Client: The target is Soj, a bacterial protein that inhibits the start of sporulation. Its sequence is: MGKIIAITNQKGGVGKTTTAMSLAAGLAYAKKKVLLVDFDPQGNATHGIGASKTGFQKTVYDVLMREDSVDEVKITLDMPPMDVLPSTVDLSGADIDMANYDVGREQLLKNKLEVVRNQYDYVIIDCPPALGLLNTNALTAADSVIIPVQCEYFALEGLTQLLATIRLVQRLWNSKLTIDGILLTMYDATTKLSVEVQQEVRKCFKEKVYQSYIPRNVRLAEAPARGQDIFSYSFSCAGAKAYLSLAQEVVAQNERGRKNAR

The starting design, an 84-residue minibinder with three helices, is: GDRDEKQRQIERLADQIQELMDEIENNEDDDPDGRELNRRLMRKIRKKLKKVDRISARMFDNPDEIDEFFDGMDRLLEAIRRRQ

The predicted pose of the binder on its target:
């Protein structure tokens, strides 16, 4: 029953990790059972959500490459009320370690998450930006992908690499992989450029663009620096309201029945 | 047929696609010449993806949702070009 959603893009600074943390937290505060998987060796989601303070000894690397289970490694947070698989720089060595596998190296994360997915309503994966076996593992494990896209024309050209990667994974390892939606980030309604990019993206991609969008908001950068989710840091700020709207939209899309029966 | 040979063909194509993606990543994409080169490289990637599709036909379940996204991307990049 649990839906696995990968948050990915090809460029840093476009809201990938902020979206992974804030969507997961928003779902958790909405009483969904959530697992946040930090699958980026930089560990920014781990630090930003406050998991670093727990003194954890095992990481998603151990789940991926060792016999450790998700249940043994996960960190349960009170705020936001959700579980986290943490990451450190050690994950960067997994590409080399996985290259020694003859069969199934693209499915390692999928196999580990399948054991626990029925414990969760949502599993959110913060993907690494670079091509490689880590990114392939995340996309092979996922049911769908959220693509954060900054409202600037130069950011849009980088999307082509991501689309090629998604199609390659879809064809080779995960035929069920779909695009959950495009999330417009760092939107500034006061600039002509941001409005034009938003309008053109919506014209070209239509219903695959979420109605929710994430405005440029300094609180979104401040919260992870403090190791706090955006809701506990500044519940009423524009960034928090926007990610709550996104969480509601994601839930509505995922609900069975009437909306998708048509 | 020979599924091992098809698998090896797909793996070679995947490697070639990865090399083209690495080349795109290394290009300067903030000027028109770099963007035009990247468009040519992306057309090569699309051609190789079509070869993968042909070899793996029975693995292709979903409609070409991603092809629709590539078409949308082409329209968007053309709109960008007209604004320059």
């Amino acid at each position: 029953m649990g839906k696995i959603i990968a948050i990915t893009n090809q460029k840093g600074g476009v809201g990938k990790t902020t979206t992974a943390m804030s969507l997961a937290a928003g779902l958790a505060y909405a009483k969904k059972k959530v697992l946040l998987v930090d699958f980026d060796p930089q560990g920014n989601a781990t630090h930003g959500i406050g998991a670093s303070k727990t003194g954890f000894q095992k990481t998603v690397y151990d789940v991926l490459m060792r016999e450790d289970s998700v249940d043994e490694v996960k960190i349960t947070l009170d705020m936001p009320p959700m579980d986290v698989l943490p990451s450190t720089v050690d994950l960067s060595g997994a590409d080399i370690d996985m290259a020694n596998y003859d069969v199934g190296r693209e499915q390692l994360l999928k196999n580990k998450l399948e054991v626990v997915r029925n414990q969760y309503d949502y599993v959110i994966i913060d993907c690494p930006p670079a091509l490689g076996l880590l990114n392939t593992n995340a996309l092979t494990a996922a049911d769908s992908v959220i693509i954060p896209v900054q409202c600037e024309y130069f950011a849009l050209e980088g999307l082509t690499q991501l689309l090629a990667t998604i199609r390659l994974v879809q064809r080779l390892w995960n035929s069920k992989l779909t695009i959950d939606g495009i999330l417009l980030t760092m939107y500034d309604a006061t600039t002509k450029l941001s409005v034009e990019v938003q309008q053109e993206v919506r014209k070209c991609f239509k219903e695959k663009v979420y109605q929710s969008y994430i405005p440029r908001n300094v609180r979104l950068a401040e919260a992870p620096a403090r190791g706090q989710d955006i809701f506990s840091y500044s519940f009423s700020c524009a960034g928090a309201k926007a990610y709550l709207s996104l969480a509601q939209e994601v839930v509505a899309q995922n609900e069975r029945g009437r909306k998708n029966a048509r | 047929g020979d599924r091992d040979e098809k698998q090896r063909q797909i793996e070679r194509l995947a490697d070639q696609i990865q090399e083209l993606m690495d080349e795109i990543e290394n290009n300067e994409d903030d000027d028109p010449d770099g963007r035009e080169l990247n468009r040519r490289l992306m057309r090569k990637i699309r051609k190789k993806l079509k070869k993968v599709d042909r070899i793996s036909a029975r693995m292709f379940d979903n409609p070409d949702e991603i092809d629709e996204f590539f078409d949308g991307m082409d329209r968007l990049l053309e709109a960008i070009r007209r604004r320059q």

What is the site like?

Consultant: It is mostly helical, taking in the target's L156 to L172 and L193 to F205, with loop residues such as L131 and Y153 alongside. Hydrophobic side chains mix with charged ones, including R167, R171 and E200. Every structure and binding change here comes from a computational model, and none is measured.

Client: Each trial alters the template, meaning the best design so far. What is the net effect of G72Y on binding?

Consultant: A predicted net loss. The binder's G72, in helix 3, only grazes the target's C204 and F205. With tyrosine, the model cannot place the binder reliably, so there are no new contacts to read. A large ring may be hard to fit there.

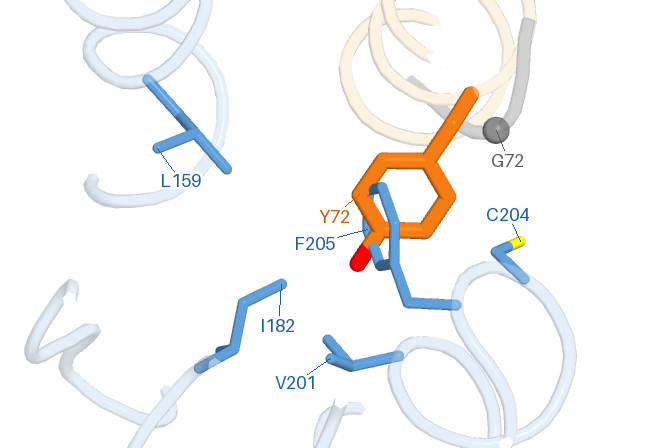
G72Y overlaid on the template's pose near target C204 and F205, with the old residue gray, the new one orange and the target blue. The close-ups each come from a single predicted structure, whose polar contacts are dashed; the text goes by what most predictions agree on, which may be fewer bonds.

Client: Are M21L, G72H and L76F favourable together?

Consultant: No, they are predicted to be unfavourable. The binder's M21, in helix 1, lies against target L131 and A164, while its L76, in helix 3, nestles among L156, E200, V201, C204 and F205. The variant's placement is uncertain. Rings at 72 and 76 could crowd the same patch, but no single mutation can be blamed.

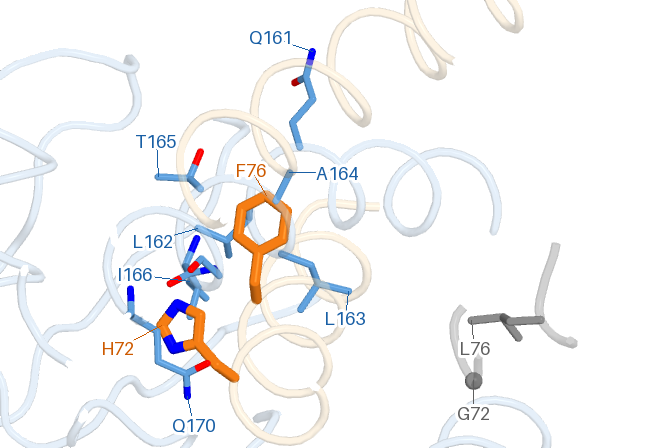
L76F and G72H overlaid on the template's pose, with target L163, A164 and R167 among the residues drawn.

Client: How is binding affected by D53S, E65L and F69Y?

Consultant: Negatively, in the prediction. The binder's D53, in helix 2, forms salt bridges with target R167 and R171, and its loop residue E65 pairs with K208. Its F69, in helix 3, sits against L163, I179, I182, F205 and K208. No dependable pose emerges. Removing the acids or adding a hydroxyl in greasy surroundings could each be costly.

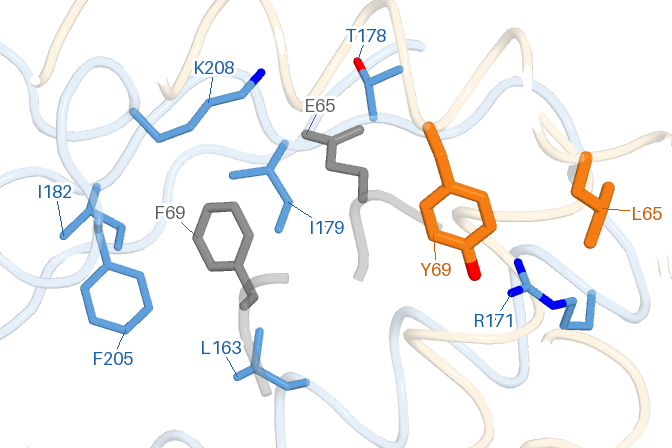
F69Y and E65L overlaid on the template's pose, with target L163, I179, F205 and K208.

Client: Does A79H improve binding, or is it a liability?

Consultant: It's a predicted liability. The binder's A79, in helix 3, rests against target E200. Histidine could in principle hydrogen-bond to glutamate, but the modelled complex becomes uncertain, perhaps because the spot suits a small side chain.

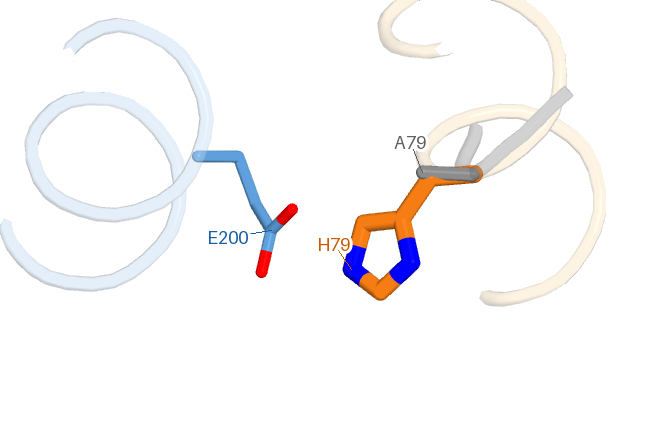
A79H beside target E200.

Client: What verdict would you give L76E?

Consultant: Unfavourable; predicted binding goes down. The binder's leucine occupies the largely hydrophobic patch around target V201, C204 and F205, and glutamate leaves the pose unresolved. It would probably have to shed water there while approaching the like charge of target E200.

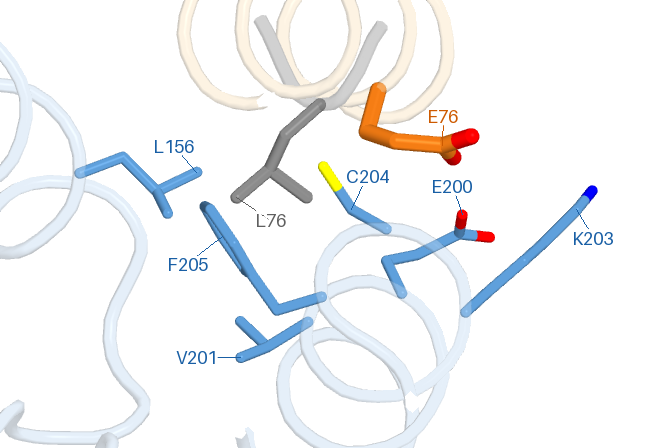
L76E with target L156, E200, V201, C204 and F205.

Client: Would M21Q, D53A and R83K disrupt binding?

Consultant: Yes, the model expects disruption, and it finds no trustworthy arrangement. Glutamine makes the binder's contact with target L131 and A164 polar, and alanine cannot pair with R167 or R171. The binder's R83, in helix 3, leans on and hydrogen-bonds to target Y153 and pairs with E196. Lysine keeps the charge but lacks arginine's flat, hydrogen-bonding head. Their separate effects are unknown.

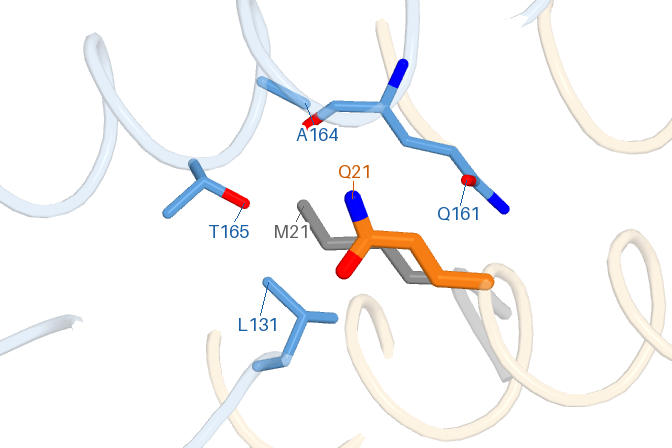
M21Q overlaid on the template's pose, with target L131, Q161, A164 and T165.

Client: What is the net effect of N62D?

Consultant: A net loss in computed binding. The binder's loop residue N62 merely brushes target Q170 and S175. Aspartate adds a negative charge with little change of shape, yet the pose becomes doubtful. The contacts don't explain why.

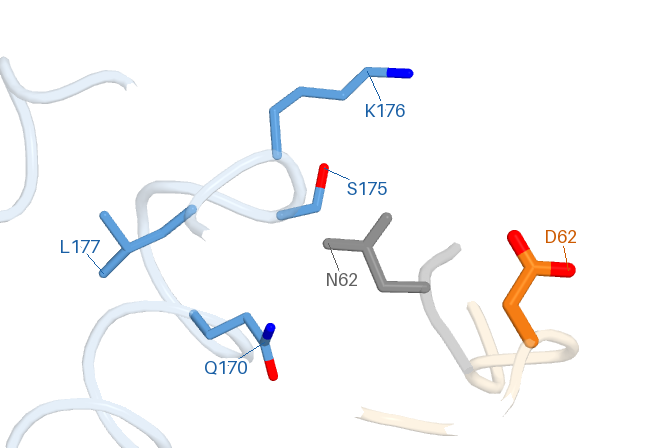
N62D overlaid on the template's pose near target Q170 and S175.

Client: Is L76N a favourable change?

Consultant: No, the prediction is unfavourable, again without a convincing pose. Asparagine is uncharged, so charge alone cannot account for the losses at this binder position. Leucine's size and hydrophobicity both seem to suit the patch by target F205.

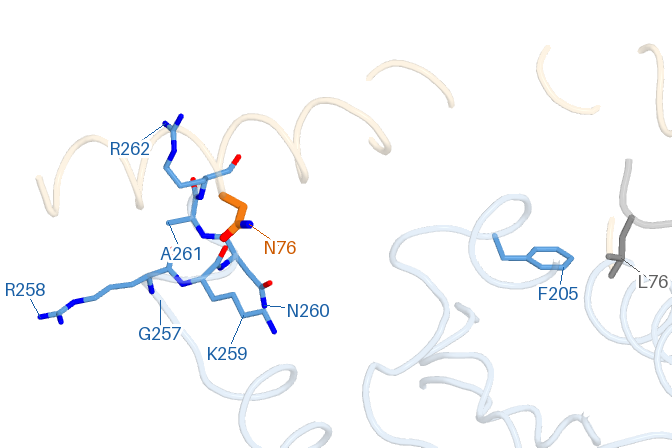
L76N overlaid on the template's pose, with target F205 and residues G257 to R262.

Client: How is binding affected by M21I?

Consultant: Positively, according to the model, and this variant becomes the template. The binder's isoleucine keeps methionine's contact with target L131 but gives up A164, so added contact isn't the explanation. Its stiffer, branched shape may sit better against L131. Leucine and glutamine appear here only alongside other mutations, so they cannot be compared directly.

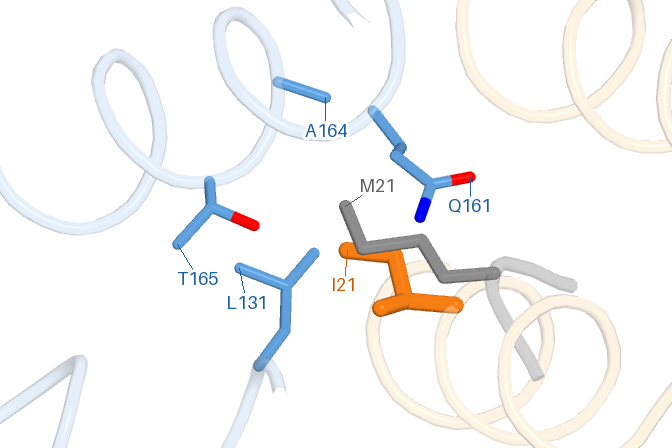
M21I with target L131, Q161, A164 and T165.

Client: Do Q18M and R39F improve binding, or are they a liability?

Consultant: They improve predicted binding, and both enter the template. The binder's Q18, in helix 1, has no lasting target contact, whereas methionine reaches L131. Its R39, in helix 2, gives up a salt bridge with target E157, and phenylalanine finds no steady partner.

Elsewhere, the binder's I21 gains target Q161, its M42 moves from Q161 to E157, and its D64 hydrogen-bonds to Q170. Its F69 loses L163, and its M73 loses L159. Extra hydrophobic cover for L131 is a plausible benefit, though neither mutation is tested alone.

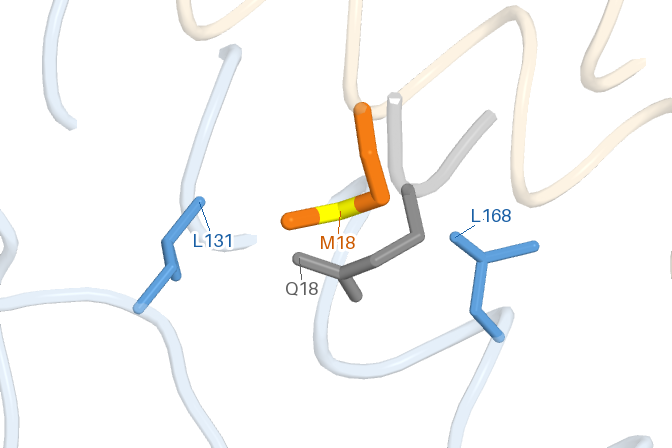
Q18M with target L131 and L168.

Client: What verdict would you give S56F, I66G and G72Q?

Consultant: Favourable; predicted binding goes up by a large margin, and all three are carried forward. At binder position 56, in helix 2, serine's hydrogen bond to target R171 gives way to a ring lying against that arginine, a pairing that often suits aromatics. The loop mutation I66G drops contacts with target T178 and I179. Q72 settles against target F205, which glycine hardly reaches, so this position can take a side chain. Flexible glutamine may fit where rings struggle.

The binder's L49 also gains target L168, its D67 pairs with R171, and its F69 regains L163. Its D64 lets go of Q170, and its E68 of K208. The credit belongs to the set.

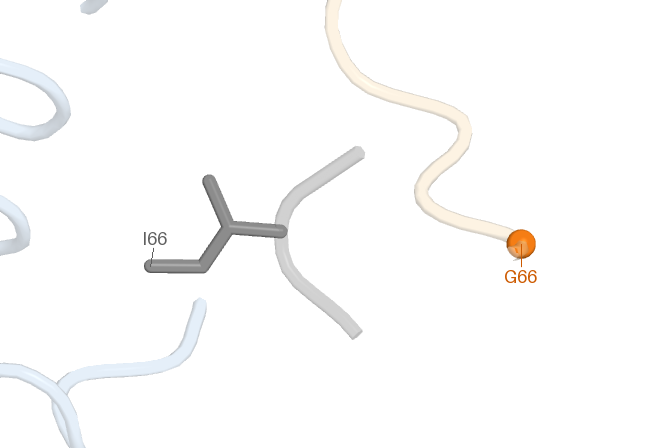
I66G with the earlier binder overlaid on the new pose, and no target residue near enough to draw.

Client: Would R82Y disrupt binding?

Consultant: Yes, the predicted loss is large. The binder's R82, in helix 3, sits near the like charge of target K203, so replacing it looks reasonable. But tyrosine makes no steady contact, and the binder shifts. Its M73 gains target T160, while its I21 loses Q161 and its L76 loses L156. Arginine may help position the helix through the nearby acid, target E200.

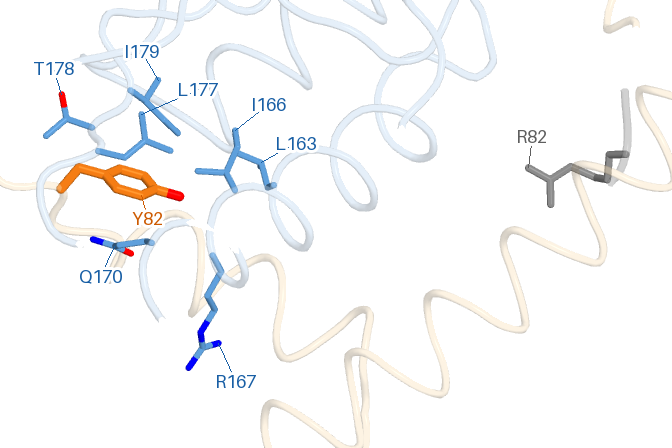
R82Y with the earlier binder overlaid on the new pose, and target L163, R167 and I179 among the residues drawn.

Client: What is the net effect of E25Q and M73F?

Consultant: A predicted net gain, and both join the template. The binder's E25, in helix 1, only skims target Q10 and L131, while glutamine hydrogen-bonds to Q10. Its M73, in helix 3, is by now loosely touching target T160, L163 and A164, whereas phenylalanine presses against T160 and A164. Those small side chains probably leave room for a ring. The binder's L76 loses target L156, and either mutation could be driving the gain.

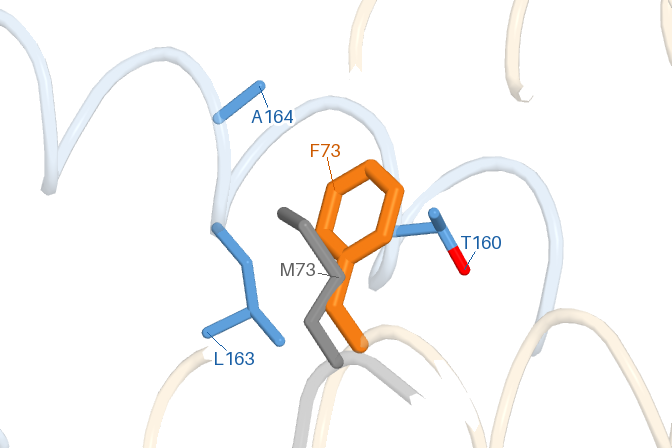
M73F with target T160, L163 and A164.

Client: Are F69Y and R83W favourable?

Consultant: No, they are strongly unfavourable in the prediction. In the template, the binder's F69 lies against target L163 and R167, and its R83 hydrogen-bonds to the backbone of Y153. The variant has no reliable pose. The added hydroxyl may be poorly accommodated, or tryptophan may fail to reproduce arginine's bond. Both positions feature in earlier losses, but never alone.

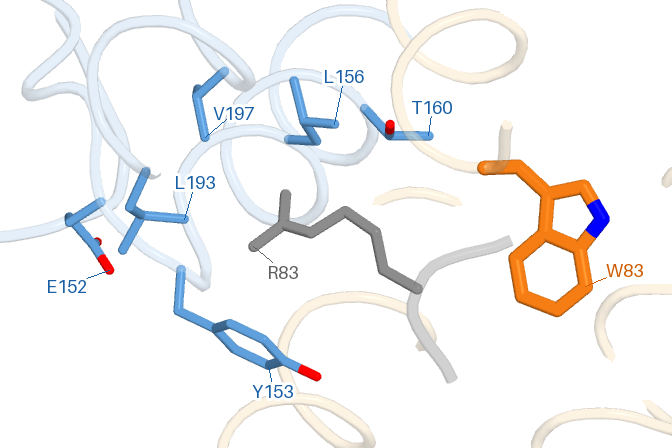
R83W overlaid on the template's pose, with target E152, Y153, L156 and L193.

Client: Which design comes out best overall?

Consultant: The one carrying Q18M, M21I, E25Q, R39F, S56F, I66G, G72Q and M73F. Its predicted binding is far better than the starting design's, and its interface is modelled with confidence. Its sequence is: GDRDEKQRQIERLADQIMELIDEIQNNEDDDPDGRELNFRLMRKIRKKLKKVDRIFARMFDNPDEGDEFFDQFDRLLEAIRRRQ

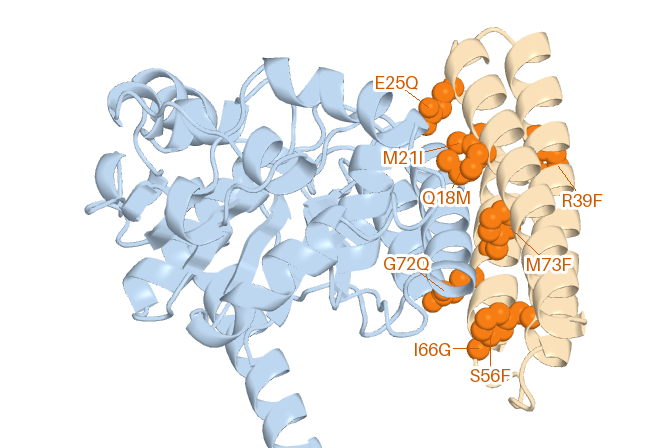
The final complex, with the target pale blue, the binder pale orange and the side chains that differ from the start as orange spheres.

Client: So what does this target want from a binder?

Consultant: The predictions favor hydrophobic side chains along the target's helical face. Binder I10, A14, I17, M18 and I21 cover target L172, L168 and L131. Binder L49, F69 and F73 cover the stretch from T160 to L168, and L76 sits against L159, T160, C204 and F205, with Q72 also on F205.

Around that core, they favor an acid at binder position 53 for target R167 and R171, an aromatic at 56 against R171, and glutamine at 25 for Q10. They also favor arginines at 82 and 83, which in the final model pair with target E200 and bond to the Y153 backbone, respectively. Several of these preferences rest on grouped mutations or modelled contacts alone.

The clearest things to avoid, each predicted to weaken binding by itself, are glutamate or asparagine at binder position 76, tyrosine at 72 or 82, histidine at 79 and aspartate at 62.